User: Which surface of the thioredoxin-like protein from Serpentinicella does this antibody Fv cover?

Target: MNIKIFEVVCCKGGKLENILIRALEELQIKVDFEVINDIQSILNEGILSPPTLKINNKIYISGRLPSVEQVKEAILKAKEEI

Starting Fv: VH: EVQLQQSGPELVQPGASVKISCKTSGYNFKQSIMHWVKQSHGKSLEWIGGIKARNDEASYKQSFKDKATLTVDKSSSTAYMELNSLTSEDSAVYYCATVAGLYWGQGTLVTVSA VL: DILLTQSPAILSVSPGERVSFSCRASQSVDNDLHWFQQRINGSPRLLIEYATSLISGIPSRFSGSGSGTDFTLTINSVESEDIADYYCQQTDEYPYTFGSGTKLEIK

The two are predicted to dock like this:
């Protein structure tokens, strides 16, 4: 499972990162993830609406911060599809 | 089962330093963030800072930037906080806690004697 | 720094009563507000995350509501094991901050 999160971080910390960590802890899944917060890298991957959650090269959440439950649902959905 | 086991109580003299450990098990330490919190007797909780284990990136409350140093040892899944130049104002219980405070250590009492 | 004001400082109620804890933020924290219980000699215990989401294993008598600046923790039927201090915490921006707490006493 390949998880990437894309978020522009300034003075507020990594909110999507925190939500992802909580979702993974609640699911008891020990999977690594990538955090992409460099604007050039975000654009190079074709991400137009951060914050974005991408799992196995499919976008599950884009343009808004999800709930912990929404991230859990996305992870479980991605796990079933492969 | 997630566990955060902190080092034992410290009785130290003013001007000394202490290094508190927080040994973890049961979760993905390398992809998580460890936060540290101070609780003085009869007072509320105060966030000191947090450190990302994956890249050693630490953030501090401004009042603790010259007081506390956060480090991690990924090989032992252990986080550390060093407090320097101790005064009586530093006497407190110090906690380590995971993201959003889901798991907490048992606390480490630091007493700075006159 | 975001100030969290908890009121009242002490709540004294009988078993089975409904009780509500107030937390007011000095600026909007969206839903990045969390509630903790701390029993005497214990570590803080997370009850509610993101204003309204009950943590797995926490009794359903606990609930959270609110967004922005005004937040409420509710126990719909207080039990003797609920004797503790209750804190709110915001994680909207650094530095993270806690409220001063509300002590729950059972008559």
């Amino acid at each position: 499972m390949n998880i990437k999160i894309f978020e522009v971080v300034c003075c507020k910390g990594g909110k999507l990162e925190n939500i992802l960590i909580r979702a993974l802890e609640e699911l008891q899944i020990k999977v690594d993830f990538e955090v992409i917060n460099d604007i050039q890298s975000i654009l190079n991957e074709g991400i137009l609406s951060p914050p974005t959650l991408k799992i196995n090269n499919k976008i599950y959440i884009s343009g808004r911060l999800p709930s912990v439950e929404q991230v859990k649902e996305a992870i479980l959905k991605a796990k079933e599809e492969i | 089962e997630v566990q955060l086991q902190q080092s034992g109580p410290e009785l130290v003299q003013p001007g000394a330093s202490v290094k508190i450990s927080c040994k973890t098990s049961g979760y993905n330490f390398k992809q998580s963030i460890m936060h540290w919190v101070k609780q003085s007797h009869g007072k509320s909780l105060e966030w000191i800072g947090g450190i990302k284990a994956r890249n050693d990136e630490a953030s501090y409350k401004q009042s603790f930037k010259d007081k506390a140093t956060l480090t991690v040892d990924k090989s032992s899944s252990t986080a550390y906080m060093e407090l320097n130049s101790l005064t009586s104002e530093d006497s407190a219980v110090y906690y380590c806690a995971t993201v959003a405070g889901l798991y907490w250590g048992q606390g480490t009492l630091v007493t700075v004697s006159a | 720094d975001i100030l969290l004001t908890q009121s009242p400082a002490i709540l004294s109620v009988s078993p089975g009563e409904r009780v509500s804890f107030s937390c007011r933020a000095s600026q909007s924290v969206d839903n990045d507000l969390h509630w903790f219980q701390q029993r005497i000699n214990g570590s803080p215990r997370l009850l509610i995350e993101y204003a309204t989401s009950l943590i797995s294993g926490i009794p359903s008598r606990f609930s959270g509501s609110g967004s922005g600046t005004d937040f409420t923790l509710t126990i719909n039927s207080v039990e003797s094991e609920d004797i503790a201090d209750y804190y709110c915490q915001q994680t909207d921006e650094y530095p993270y901050t806690f409220g001063s707490g509300t002590k729950l006493e059972i008559k």

Expert: It covers a helix bearing Lys15, Glu17, Asn18, Ile21 and Arg22, the preceding loop around Lys12, and the stretch from Lys30 to Val35. All structures and binding effects here come from computation rather than measurement. Binder residues are marked HC (heavy chain) or LC (light chain), and unmarked residues are the target's. Numbering is sequential along each chain.

User: What does LC E49Q + LC Y50V do?

Expert: LC Glu49 forms a salt bridge with Arg22 but lies near Glu26, while LC Tyr50 rests on Ile19 and Val68. The mutant is predicted to be tolerated, and the parent sequence, meaning the best so far, stays. The pose shifts, with LC Gln49 against Glu26 and LC Val50 only grazing the target. Relief of charge repulsion may offset the lost contacts.

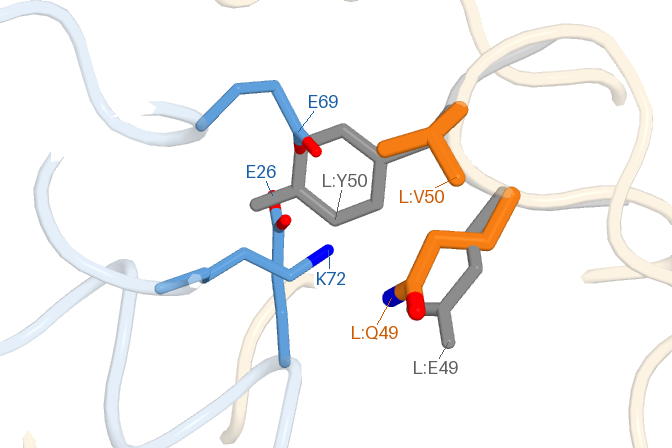
LC E49Q + LC Y50V near Glu26, Glu69 and Lys72, with the old binder overlaid on the new pose; old side chains are gray, new ones orange and target residues blue. Here and below, any dashes link polar atoms that lie close in one sampled model; the text goes by what most predictions agree on, which may be fewer bonds.

User: And HC A100S + HC L102E?

Expert: Both old CDR-H3 residues lean on Arg22. The pair is predicted to be advantageous and enters the parent sequence. HC Ser100 keeps that contact and hydrogen-bonds to Glu25, while HC Glu102 forms a salt bridge with Arg22, despite lying near Glu25. HC Lys30 also pairs with Asp32. Polar partners probably suit this charged patch better.

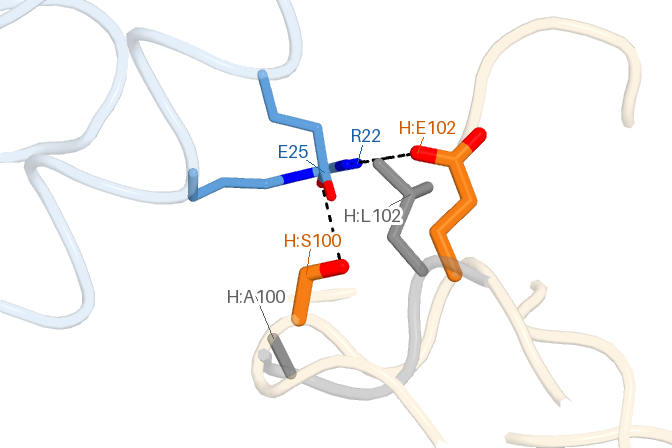
HC A100S + HC L102E beside Arg22 and Glu25.

User: What about HC R54K + LC Y96L?

Expert: HC Arg54 in CDR-H2 pairs with Glu17 and touches Val35; LC Tyr96 in CDR-L3 hydrogen-bonds to Asn18. This is predicted to be severely damaging. HC Lys54 bonds to the Phe33 backbone instead, and LC Leu96, lacking a hydroxyl, has no stable contact. Either loss could be responsible.

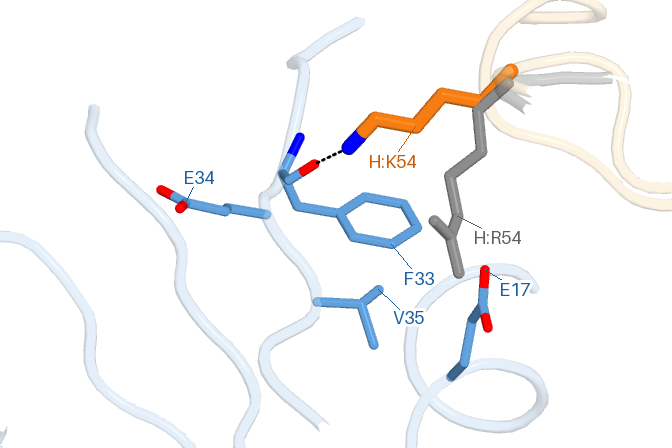
HC R54K with Glu17, Phe33, Glu34 and Val35.

User: How does LC Y50I + LC E93R fare?

Expert: LC Tyr50 in CDR-L2 sits against Val68, and LC Glu93 in CDR-L3 against Lys12. The swaps are predicted to be damaging. LC Ile50 hardly reaches the target, LC Arg93 finds no partner, and the pose shifts, breaking the bridge from HC Glu102 to Arg22. Arginine may be unwelcome near the positive Lys12.

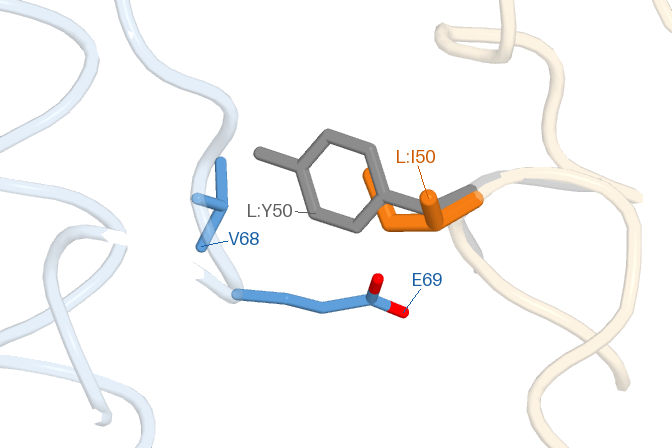
LC Y50I near Val68 and Glu69, with the old binder overlaid on the new pose.

User: And HC S32I + LC D92E?

Expert: HC Ser32 in CDR-H1 brushes Ile21, while LC Asp92 in CDR-L3 bridges both Lys12 and Lys15. Replacing them is predicted to be damaging. HC Ile32 has no lasting contact, and LC Glu92 retains only Lys15. The longer acid may fit less well between the lysines.

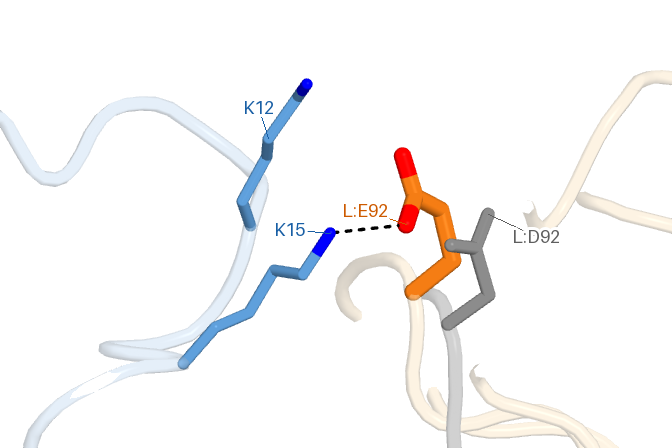
LC D92E with Lys12 and Lys15.

User: What happens with HC S100H + LC E49Y?

Expert: HC Ser100 touches Arg22 and bonds to Glu25; the framework residue LC Glu49 pairs with Arg22. The result is predicted to be strongly damaging. HC His100 meets Asn18 instead, while LC Tyr49 lies against Arg22 and Val68 and hydrogen-bonds to Glu26. These contacts apparently cannot replace the original polar links.

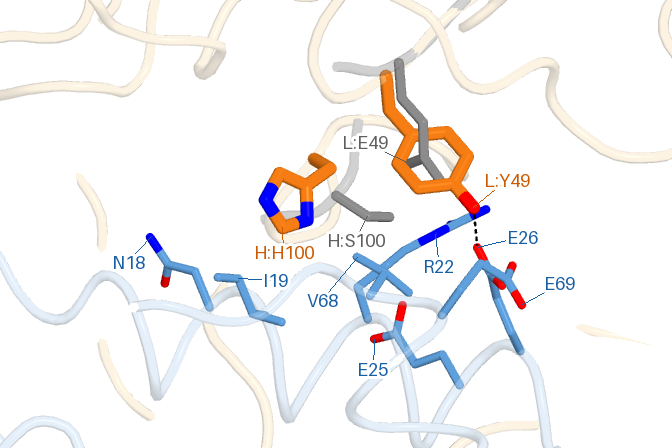
HC S100H + LC E49Y amid Asn18, Arg22, Glu25, Glu26 and Val68.

User: What about HC R54F + LC D92T?

Expert: HC Arg54 pairs with Glu17, and LC Asp92 with Lys12 and Lys15. This mutant is predicted to be severely damaging. No reliable pose emerges, so its contacts cannot be described. Removing charged partners from both chains at once is a plausible cause.

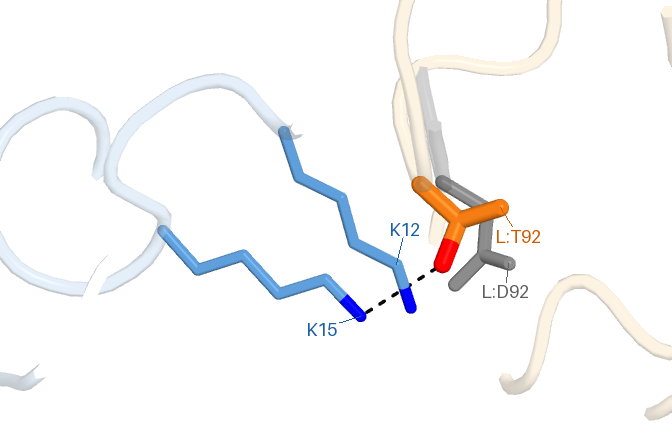
LC D92T with Lys12 and Lys15.

User: And LC D92E + LC Y94D?

Expert: LC Asp92 holds the two lysines, and nearby LC Tyr94 grazes Cys11. Together the swaps are predicted to be highly damaging. Neither new acid makes a stable contact, and the bridges from HC Lys30 to Asp32 and HC Glu102 to Arg22 disappear. Placement seems to matter more than total negative charge.

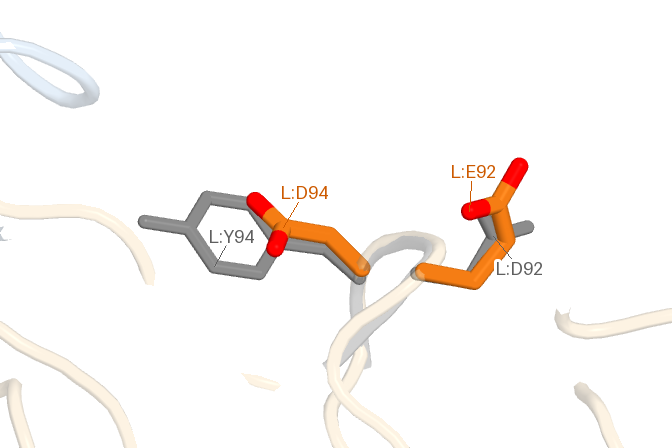
LC D92E + LC Y94D, with the old binder overlaid on the new pose and no target residue close enough to draw.

User: What does HC Y103G + LC Y94F do?

Expert: HC Tyr103 in CDR-H3 rests on Glu25, while LC Tyr94 skims Cys11. The change is predicted to be damaging. LC Phe94 gains a backbone hydrogen bond with Cys11 and touches Gly13, but HC Gly103 and HC Ser100 both let go of Glu25. Glycine may loosen CDR-H3.

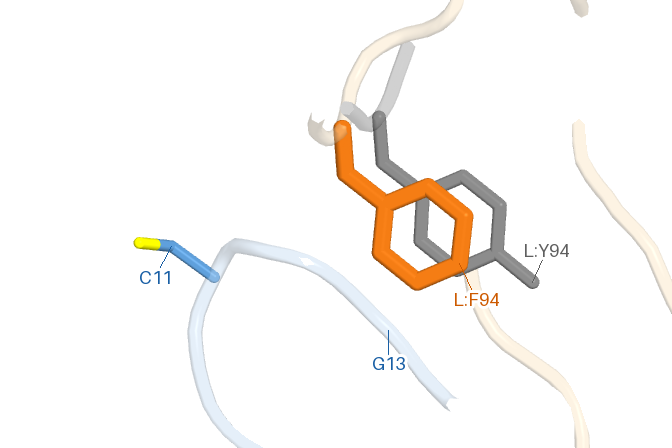
LC Y94F beside Cys11 and Gly13.

User: How about HC N28T + LC E93Y?

Expert: HC Asn28 in CDR-H1 contacts Lys30, and LC Glu93 contacts Lys12. This pair is predicted to be strongly damaging. HC Thr28 scarcely reaches Lys30 and HC Gln31 leaves Asp32, though LC Tyr93 covers Cys11 and Lys12. Losing an acid near Lys12 may contribute, but the contacts do not explain so large an effect.

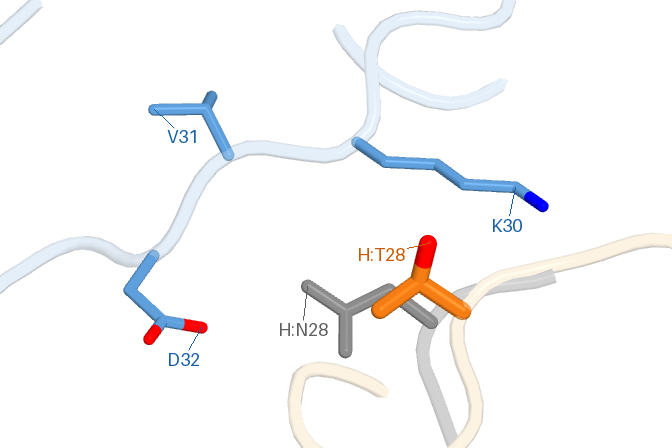
HC N28T with Lys30, Val31 and Asp32.

User: And HC Y27L + LC D32F?

Expert: HC Tyr27 brushes Lys30, and LC Asp32 in CDR-L1 forms a salt bridge with Lys15. The mutant is predicted to be advantageous and becomes the parent sequence. HC Leu27 remains peripheral, LC Phe32 lies against Lys15 and Leu65, and HC Gln31 bonds to the Phe33 backbone. The ring may shield leucine and the lysine's hydrocarbon stem, though neither swap is seen alone.

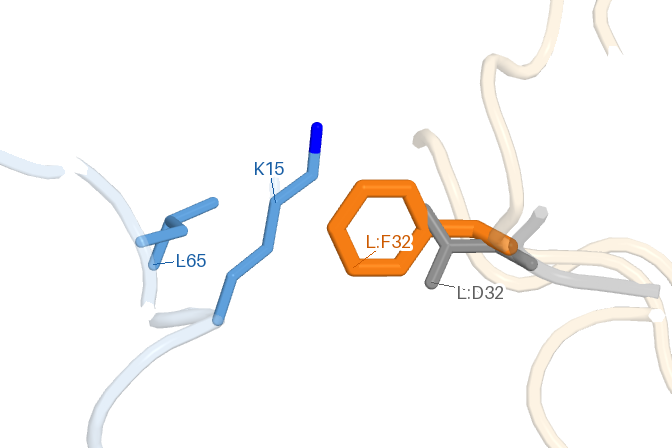
LC D32F with Lys15 and Leu65.

User: What about LC E49W + LC Y94F?

Expert: LC Glu49 pairs with Arg22, and LC Tyr94 now contacts Cys11 and Gly13. These swaps are predicted to be damaging. LC Trp49 spreads over Arg22, Glu26 and Val68, while LC Phe94 keeps only Gly13. Arg22 loses its bridges to both LC Glu49 and HC Glu102, which probably outweighs the added packing.

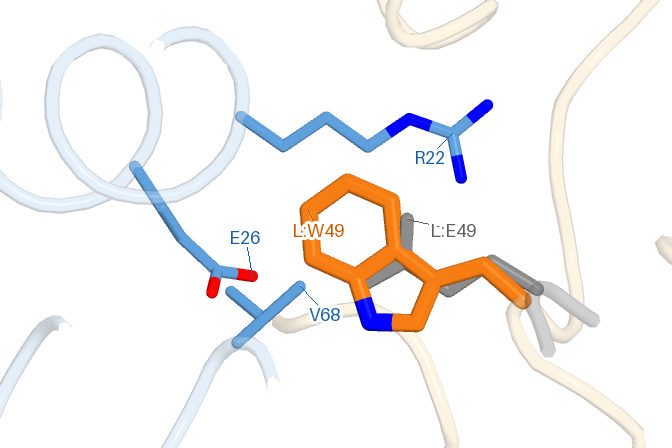
LC E49W with Arg22, Glu26 and Val68.

User: How does LC I55W + LC E93Q fare?

Expert: LC Ile55 in CDR-L2 just reaches Arg22, and LC Glu93 leans on Lys12. The combination is predicted to be damaging. LC Trp55 presses on Arg22, while LC Gln93 loses Lys12. CDR-H3 gives up its Arg22 salt bridge and contacts with Glu25, suggesting that the bulky ring disturbs that network.

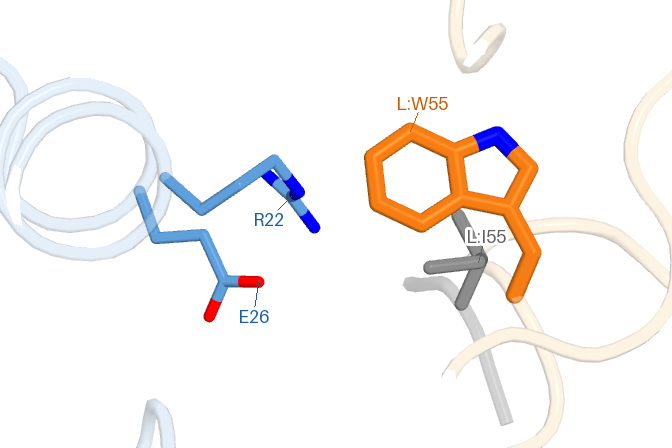
LC I55W near Arg22 and Glu26.

User: And HC M34I + LC T91I?

Expert: HC Met34 in CDR-H1 has no stable target contact, and LC Thr91 in CDR-L3 grazes Lys15. This is predicted to be advantageous, so both swaps join the parent sequence. Neither isoleucine adds a contact, although LC Asp92 regains a bridge to Lys12 that had lapsed. Better loop support is possible, but direct contacts do not explain the gain.

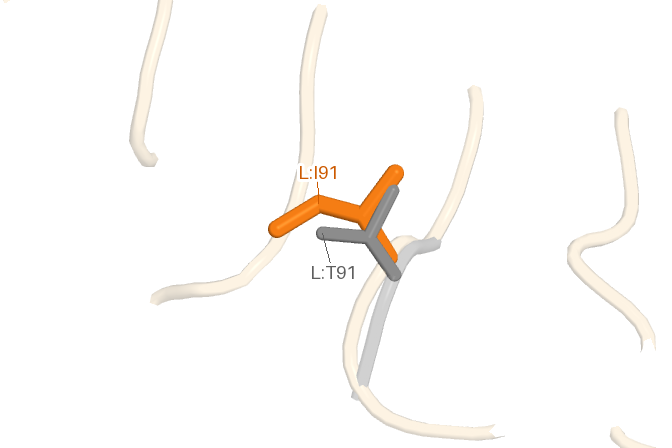
LC T91I, with no target residue close enough to draw.

User: What does HC G26I + LC F32W do?

Expert: HC Gly26 in CDR-H1 skims Lys30, while LC Phe32 covers Lys15 and Leu65. The mutant is predicted to be tolerated, leaving the parent sequence unchanged. HC Ile26 has no partner, and LC Trp32 additionally reaches Ile19. LC Asp92 loses its Lys12 bridge, perhaps cancelling the extra packing.

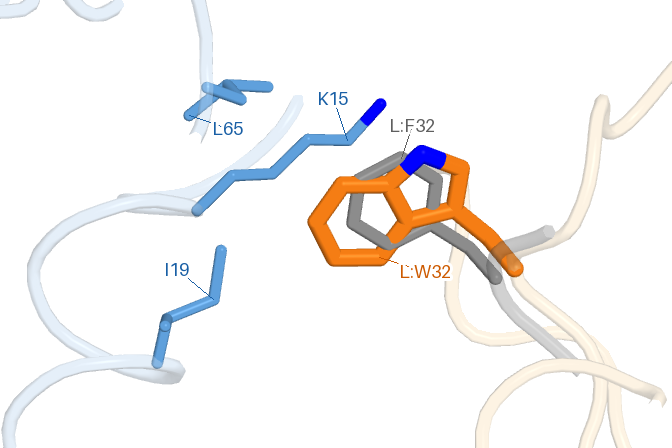
LC F32W with Lys15, Ile19 and Leu65.

User: What about HC L27D + LC E49W?

Expert: HC Leu27 lightly touches Lys30, and LC Glu49 bridges to Arg22. Swapping them is predicted to be severely damaging. HC Asp27 meets Lys30 without a salt bridge, and LC Trp49 again covers Arg22, Glu26 and Val68. CDR-H1 loses hydrogen bonds to Asp32 and Phe33 while gaining one to Val31, a rearrangement that may compound the lost charge pair.

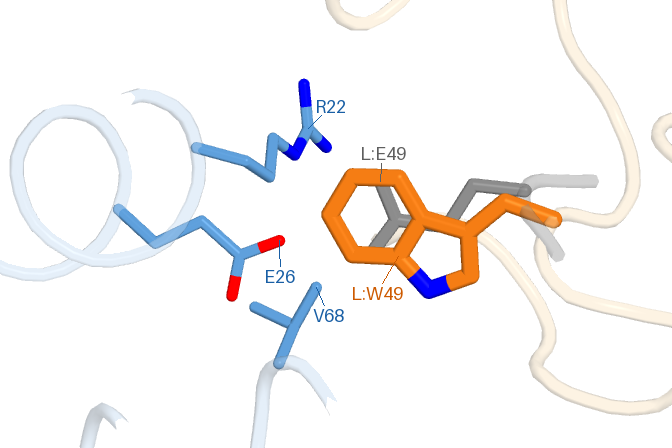
LC E49W beside Arg22, Glu26 and Val68.

User: Which design is best overall, and what does this target want?

Expert: The best carries HC Y27L + HC M34I + HC A100S + HC L102E + LC D32F + LC T91I, a set predicted to be strongly advantageous over the start.

Final Fv: VH: EVQLQQSGPELVQPGASVKISCKTSGLNFKQSIIHWVKQSHGKSLEWIGGIKARNDEASYKQSFKDKATLTVDKSSSTAYMELNSLTSEDSAVYYCATVSGEYWGQGTLVTVSA VL: DILLTQSPAILSVSPGERVSFSCRASQSVDNFLHWFQQRINGSPRLLIEYATSLISGIPSRFSGSGSGTDFTLTINSVESEDIADYYCQQIDEYPYTFGSGTKLEIK

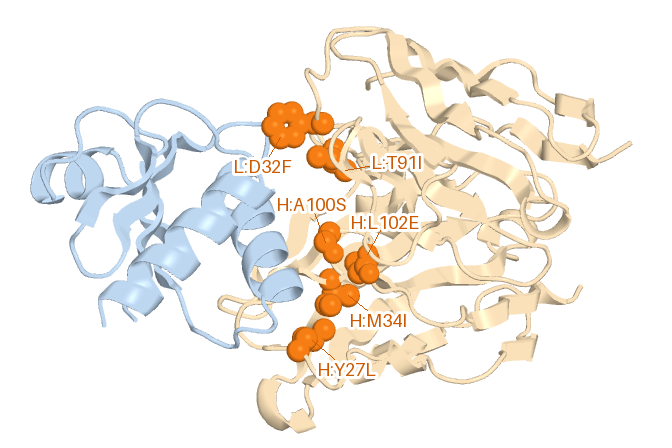
The whole final complex, with the target pale blue, the binder pale orange and side chains that differ from the start as orange spheres.

Because the swaps come in pairs, preferences at single positions are inferences. The predictions favor well-placed charges: HC Glu102 and LC Glu49 around Arg22, HC Lys52 and HC Arg54 at Glu17, HC Lys30 at Asp32, and the short LC Asp92 by Lys12 and Lys15. They also favor a small hydrogen-bonding HC Ser100 and aromatic HC Tyr103 at Glu25, plus an aromatic ring at LC position 32 over Lys15 and Leu65. The best design keeps hydrophobic HC Ile33 and HC Val99 on Ile21, with hydrogen bonds from LC Tyr96 to Asn18 and HC Gln31 to the Phe33 backbone.

The predictions disfavor bulky rings at LC positions 49 and 55 beside Arg22, although a mutant with LC Gln49 is tolerated. They also disfavor mutants that replace HC Arg54, LC Asp92, LC Glu93 or LC Tyr94, even with similar side chains, and those that break the bridge between HC Glu102 and Arg22.